The target is 4a-hydroxytetrahydrobiopterin dehydratase from Candidatus Nanohaloarchaeota archaeon SVXNc.

Target sequence: MSEEPLAEDEVDRKLQELEIWGQVGDKLATEIEFNSYKEAVFFANTVFSVAEKQFHHPKVTVEYGSVIIDVTTHEAEGLTEKDFAFAKEVEENLGEMDWS

Starting nanobody, numbered sequentially along the chain: QVQLVESGGGLVQAGGSLTLSCVASGRTNRIFSMGWFRQAPGKEREFVAAIKLRSGSTNYADSVKGRFTISRDDAKNTVYLQMNSLKPEETAVYYCAASMNPYWLDDIDNVEYWGQGTQVTVSS

Predicted complex (target, then binder):
Amino acid sequence: MSEEPLAEDEVDRKLQELEIWGQVGDKLATEIEFNSYKEAVFFANTVFSVAEKQFHHPKVTVEYGSVIIDVTTHEAEGLTEKDFAFAKEVEENLGEMDWS
Amino acid sequence: QVQLVESGGGLVQAGGSLTLSCVASGRTNRIFSMGWFRQAPGKEREFVAAIKLRSGSTNYADSVKGRFTISRDDAKNTVYLQMNSLKPEETAVYYCAASMNPYWLDDIDNVEYWGQGTQVTVSS
């Protein structure tokens, strides 16, 4: 049973509910800068935990002071509710982190 | 479907200040980030500053940190570049840049829309 991607207008509406995520083609993407590699690694591990919790897995690139995340629903060849649920939880976890 | 119009350029004495404005029109709800580049005669276009419109996060070229400030006005879809302590080598055409993708504009390949530019001349 294949999943159906969200319509463009629904994607636009859901994107407005997010602060750090944008659309690149059929993916949601974000680039987050950190003051250190340690902070980038810590956040990347949080992202992996969200991915396993939701059983929805992104591409994560960890650079010295940044994390780049791309997520999509491959079987739908586009964006679905799963992508937005994932993006929202990642954004919530970022906002809860103590960086001081 | 996005048009960018710069204003505020002109002639200023070294050590002086100038504020640039960029107004976006068209499909502005899709714009993720806006920023500024500059190009001096005979030089490549270089990154100056960027802001992500929804989060407010900013990024600056090292050469301008502490002297330039980028800010936004969401009600007008306008960004500002406050330039203080200007140096003669900052004489250039300043270009407004925008993108609908979430990546930082310090990589020029991420820029999707350009303004026509505004001349800034800093006399010694």

All structures and binding effects here are model predictions, and experiments might show something different.

Problem: In the binder's CDR3, P102 packs against target G22, V24, A29 and T30, while Y103 contacts V24 and A29 and hydrogen-bonds to D70. Is binding with P102R/Y103F predicted to be tighter, looser or the same?

Solution: Much looser. The variant cannot be placed reliably on the target. A long, charged arginine may fit poorly among these small strand residues, but the tyrosine hydroxyl disappears too, so neither edit can be blamed alone. The starting design remains the baseline.

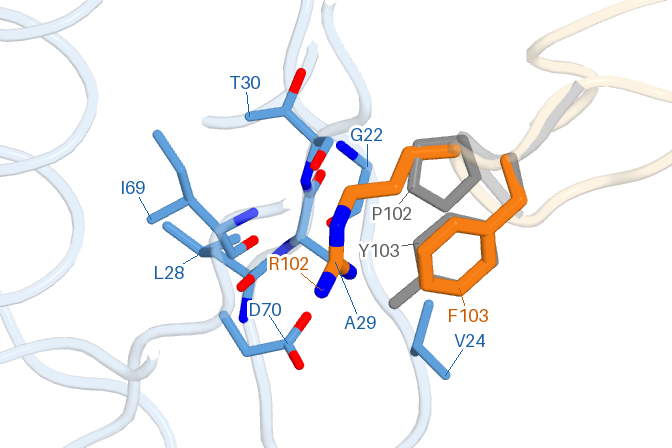
P102R/Y103F is overlaid on the earlier pose near target V24, A29 and D70, with old side chains gray, new ones orange and target residues blue. Each close-up shows one of several predicted models, with close polar atoms joined by dashes; only those that persist from model to model count as bonds in the text.

Problem: R54, in CDR2, hydrogen-bonds to the backbone of target L15 and lies against E19. Is the predicted effect of R54Q on affinity enhancing, neutral or detrimental?

Solution: Detrimental. No dependable binding pose emerges. Glutamine can donate hydrogen bonds, but it probably lacks the reach and positive charge that suit this acidic spot at the end of a target helix.

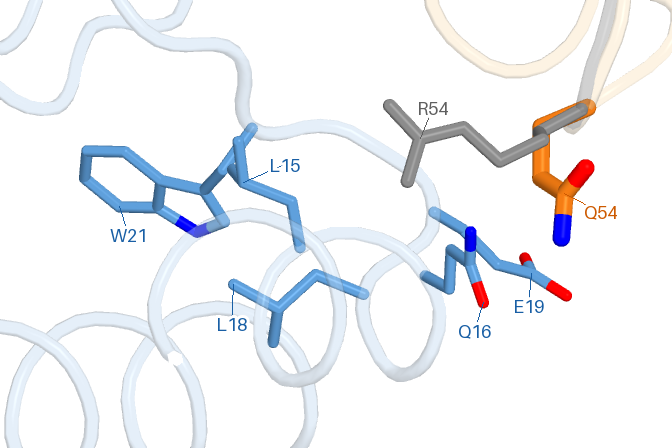
R54Q is shown with target L15, L18 and E19.

Problem: Binder P102 rests on target G22, V24, A29 and T30. Does P102K make the nanobody a weaker binder in the model?

Solution: Yes, far weaker. Its position on the target becomes uncertain. Proline offers a compact, nonpolar ring and restrains the loop backbone, and a flexible, charged lysine probably fills neither role.

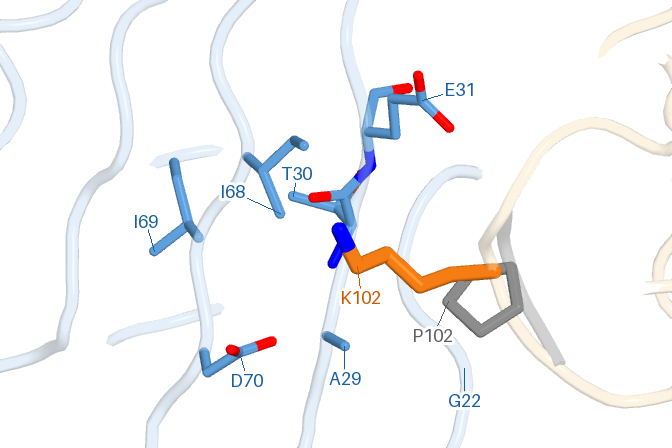
P102K is superimposed on the earlier pose beside target G22, A29 and T30.

Problem: R30, in CDR1, forms a salt bridge with target D12, and Y103 touches V24, A29 and D70. Is R30H/Y103V something I'd regret ordering, binding-wise?

Solution: Probably, since predicted binding gets much worse. The model finds no convincing arrangement for the pair. Histidine is mostly uncharged, and valine has neither tyrosine's ring nor its hydroxyl, though this step cannot separate the two losses.

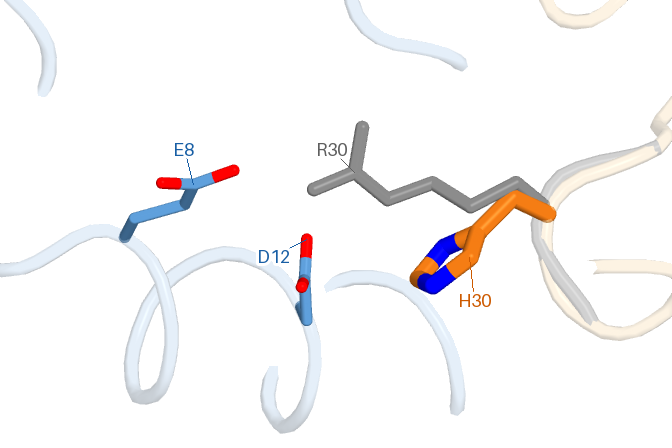
R30H is laid onto the earlier pose near target E8 and D12.

Problem: F32, in CDR1, packs against target I20, W21 and G22, where a loop runs into a strand. Would F32Y make the binder better?

Solution: Probably not; predicted binding looks about unchanged. Tyrosine preserves the packing and adds a hydrogen bond to the I20 backbone. That bond may only repay the cost of taking the hydroxyl out of water. The baseline keeps F32.

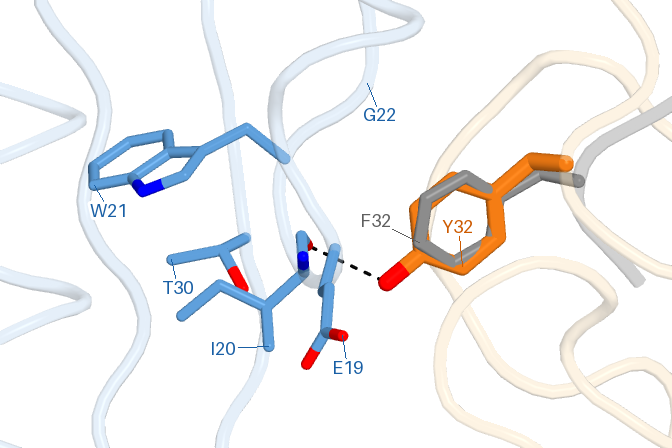
F32Y appears with target I20, W21 and G22.

Problem: With binder F32 still sitting against target I20, W21 and G22, how would binding shift if the nanobody took on F32W?

Solution: It is predicted to weaken. The variant has no well-defined pose. Since phenylalanine and tyrosine are both tolerated, the site likely accommodates a single ring more easily than tryptophan's wider, fused pair.

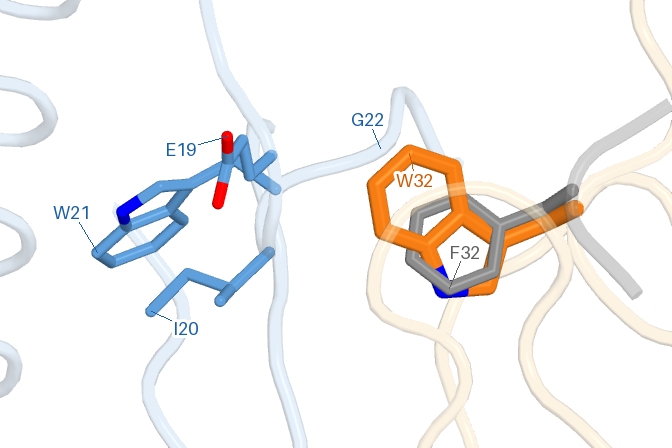
F32W is drawn beside target I20, W21 and G22.

Problem: Binder Y103 packs on target V24 and A29 and hydrogen-bonds to D70. What is the computed verdict on Y103F alone: tighter, looser or the same?

Solution: About the same. Phenylalanine gives up those contacts and leans on E31 instead, which may compensate in this design. The result points toward P102R as the main trouble in the first step. Y103 stays in the baseline.

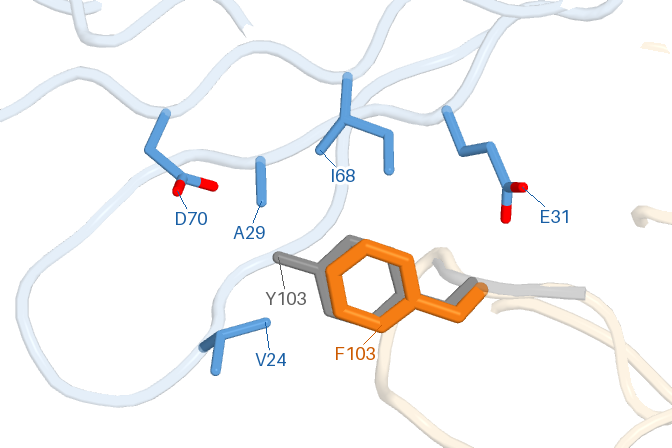
Y103F is shown among target V24, A29, E31 and D70.

Problem: N101, in CDR3, only grazes target Q23 and V24. How does the model classify N101T: enhancing, neutral or detrimental?

Solution: Enhancing. Threonine packs against V24. Its methyl group likely suits that nonpolar side chain better than asparagine's amide does, and its branched shape may steady the loop. N101T joins the baseline.

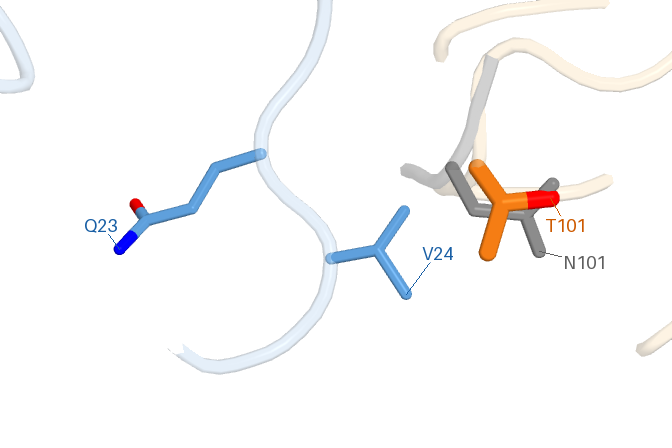
N101T appears next to target Q23 and V24.

Problem: W104, in CDR3, packs against target E31 and E33, and hydrogen-bonds to E31 through both its backbone and its side chain. Is W104S predicted to make this a weaker binder?

Solution: No, a stronger one. Serine retains the backbone bond to E31 and adds a hydrogen bond to E33, while binder R54 gains one to the backbone of target W21. A small hydroxyl-bearing residue seems to suit this acidic strand better than a bulky ring. W104S is carried forward.

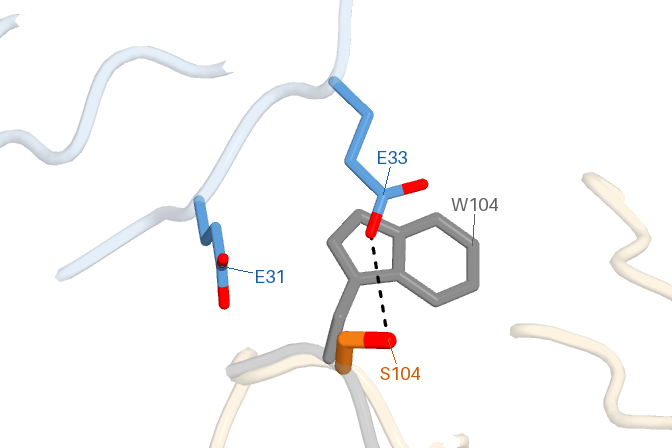
W104S is drawn with target E31 and E33.

Problem: In the current baseline, R30 forms salt bridges with target E8 and D12 and a hydrogen bond with Q23, while M100, in CDR3, just brushes Q23. Would I regret ordering R30S/M100E?

Solution: No, it improves predicted binding. Neither new residue holds a lasting contact with the target. Elsewhere, binder K52 gains a salt bridge to target E33, Y103 adds packing on I68, and binder D106 no longer sits near the like charge of E33.

The nanobody may be settling into a better fit along the strands, but the contacts do not reveal which edit is responsible. Both enter the baseline.

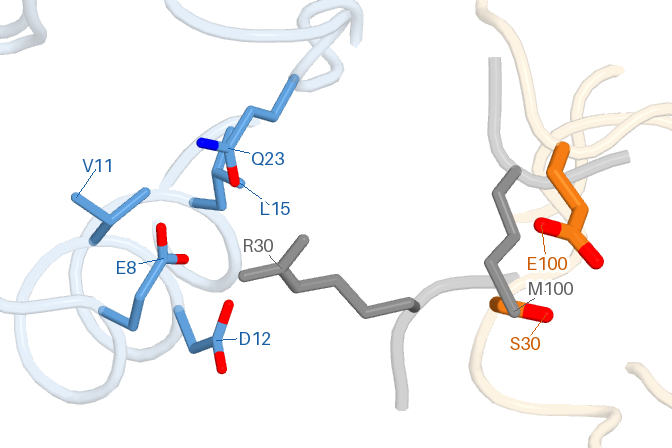
R30S/M100E is shown near target E8, D12 and Q23.

Problem: Binder Y103 now packs against target V24, A29 and I68 and still hydrogen-bonds to D70. Would Y103I make the binder better?

Solution: Probably not; the prediction looks far worse. The variant lacks a trustworthy pose. Isoleucine is hydrophobic, but it probably cannot cover this patch as a flat ring does, and it offers D70 no hydrogen bond.

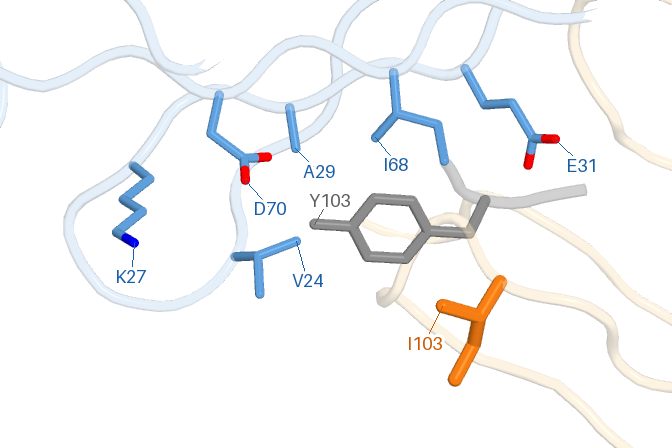
Y103I appears among target V24, A29, I68 and D70.

Problem: How would binding shift if this baseline, with Y103 touching target V24, A29, I68 and D70, took on Y103F?

Solution: It is expected to weaken sharply. Phenylalanine packs on V24 and E31, without the A29, I68 and D70 contacts. In CDR2, K52 loses its bonds to target E31 and E33, and S55 leaves E19. Binder R27 picks up salt bridges to E8 and D12, evidently too little compensation.

The same edit was neutral in the starting design. The hydroxyl may matter more now because it holds the ring in a fit on which the newer contacts depend.

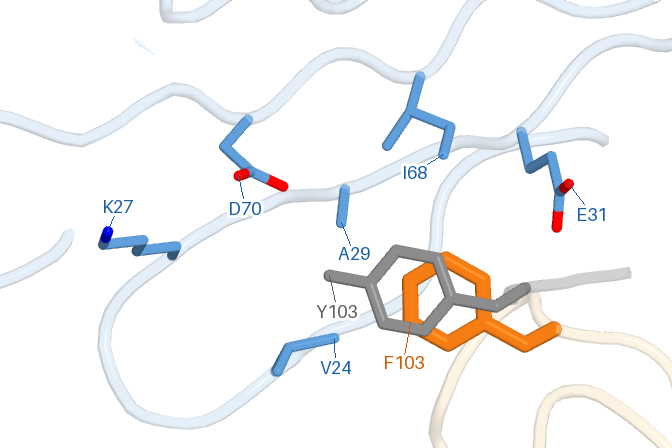
Y103F is drawn with target V24, E31, I68 and D70.

Problem: K52, in CDR2, hydrogen-bonds to the backbone of target E31 and forms a salt bridge with E33. Y103 spans V24, A29, I68 and D70. Is K52R/Y103R predicted to bind tighter, looser or the same?

Solution: Much looser. No reliable placement is found. Arginine preserves the charge at 52 but changes its shape, and at 103 it brings charge onto a largely nonpolar patch. Either edit, or both, could be responsible.

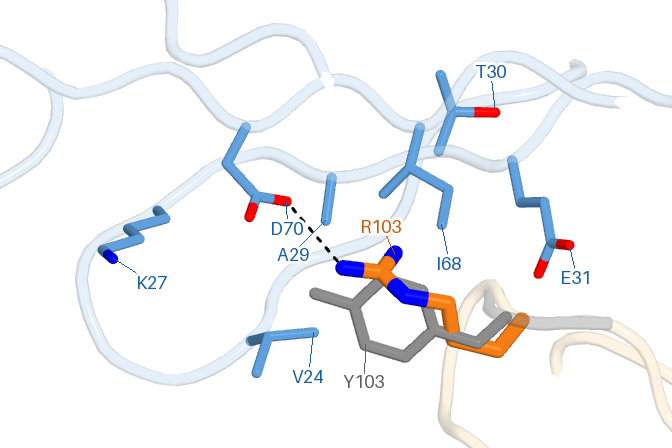
Y103R is shown beside target V24, A29, I68 and D70.

Problem: Binder R54 now hydrogen-bonds to the backbones of target L15 and L18 and packs on E19. Is the computed effect of R54G enhancing, neutral or detrimental?

Solution: Detrimental. Glycine makes only a glancing contact with E19, and both hydrogen bonds are gone. Together with R54Q, this suggests that the site favors a long, positive side chain able to reach the backbone carbonyls.

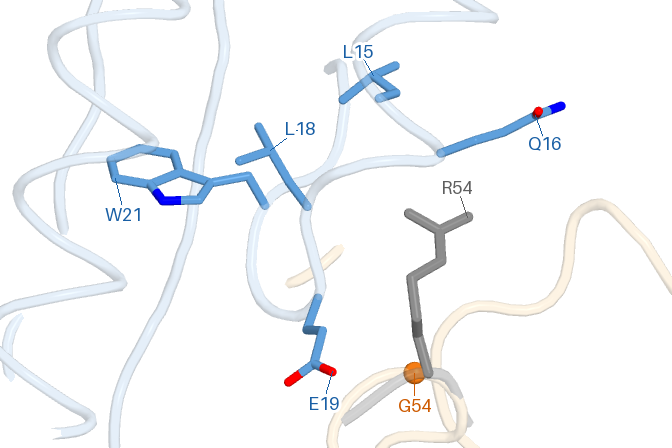
R54G appears with target L15, L18 and E19.

Problem: S55, in CDR2, rests against target E19, while Y103 contacts V24, A29, I68 and D70. Does S55G/Y103E make the modelled binder weaker?

Solution: Yes, far weaker. The model cannot dock it with confidence. Glutamate would put a negative charge near D70 in place of the ring, and glycine removes the side chain beside E19. Other results at 103 make Y103E the likelier cause, but S55G is never tested alone.

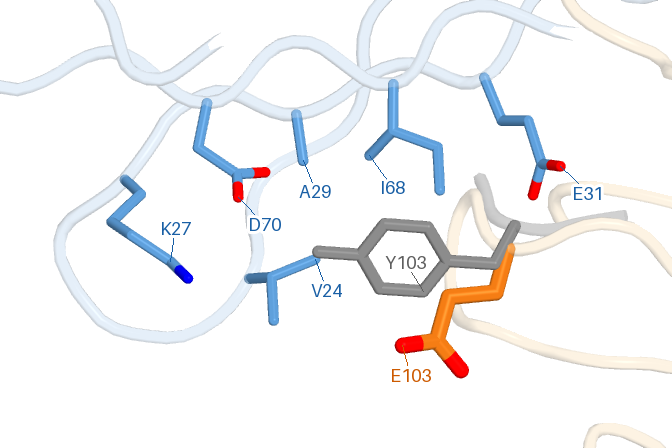
Y103E is overlaid on the earlier pose near target V24, I68 and D70.

Problem: Binder S104 packs on target E31, bonds to it through its own backbone, and hydrogen-bonds to E33. Is S104Y an order I'd regret?

Solution: Probably; predicted binding gets worse. Tyrosine keeps the E31 bond, packs along E31, I32 and E33, and hydrogen-bonds to the E33 backbone. However, the K52–E33 salt bridge, the S55–E19 contact and the Y103–I68 contact vanish, and binder D106 is close to E33 again. Like tryptophan, this large ring seems to gain local packing at the expense of the wider fit. The baseline keeps S104.

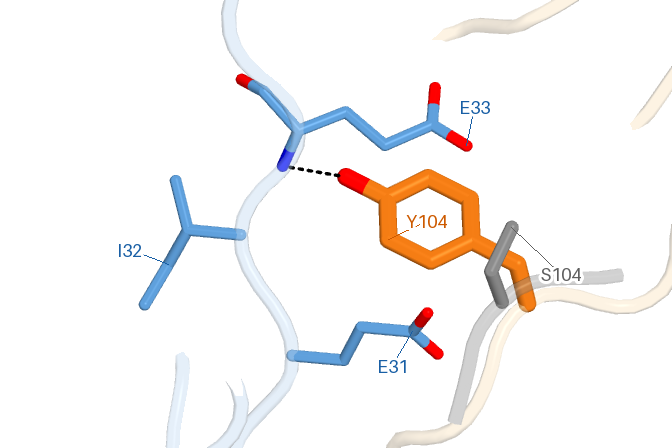
S104Y is drawn against target E31, I32 and E33.

The best design overall carries R30S/M100E/N101T/W104S. It is predicted to bind far better than the starting nanobody, although its modelled interface is only moderately certain.

Final sequence: QVQLVESGGGLVQAGGSLTLSCVASGRTNSIFSMGWFRQAPGKEREFVAAIKLRSGSTNYADSVKGRFTISRDDAKNTVYLQMNSLKPEETAVYYCAASETPYSLDDIDNVEYWGQGTQVTVSS

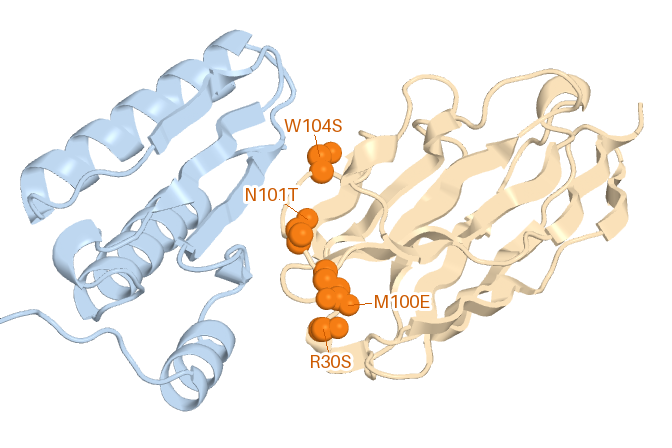
The whole final complex shows the target in pale blue, the binder in pale orange and the side chains changed from the start as orange spheres.

The predictions favor a binder whose CDR3 fits closely against the target's strands. That means threonine at 101 beside target V24, proline at 102 on V24, A29 and T30, and tyrosine at 103 covering V24, A29 and I68 while bonding to D70. At 104, a small serine suits target E31 and E33.

Around this core, the modelled interface uses binder K52 to engage target E31 and E33, R54 to reach the L15 and L18 backbones, and S55 to rest on E19. A single aromatic ring at 32, phenylalanine or tyrosine, suits target I20, W21 and G22. The salt bridges from binder R30 appear dispensable, at least when R30S comes with M100E.

The predictions argue against long, positive side chains at 102, shorter, uncharged ones at 54, tryptophan at 32 and bulky rings at 104. They also disfavor replacing Y103, even with phenylalanine once the surrounding contacts are in place, and letting binder D106 approach target E33.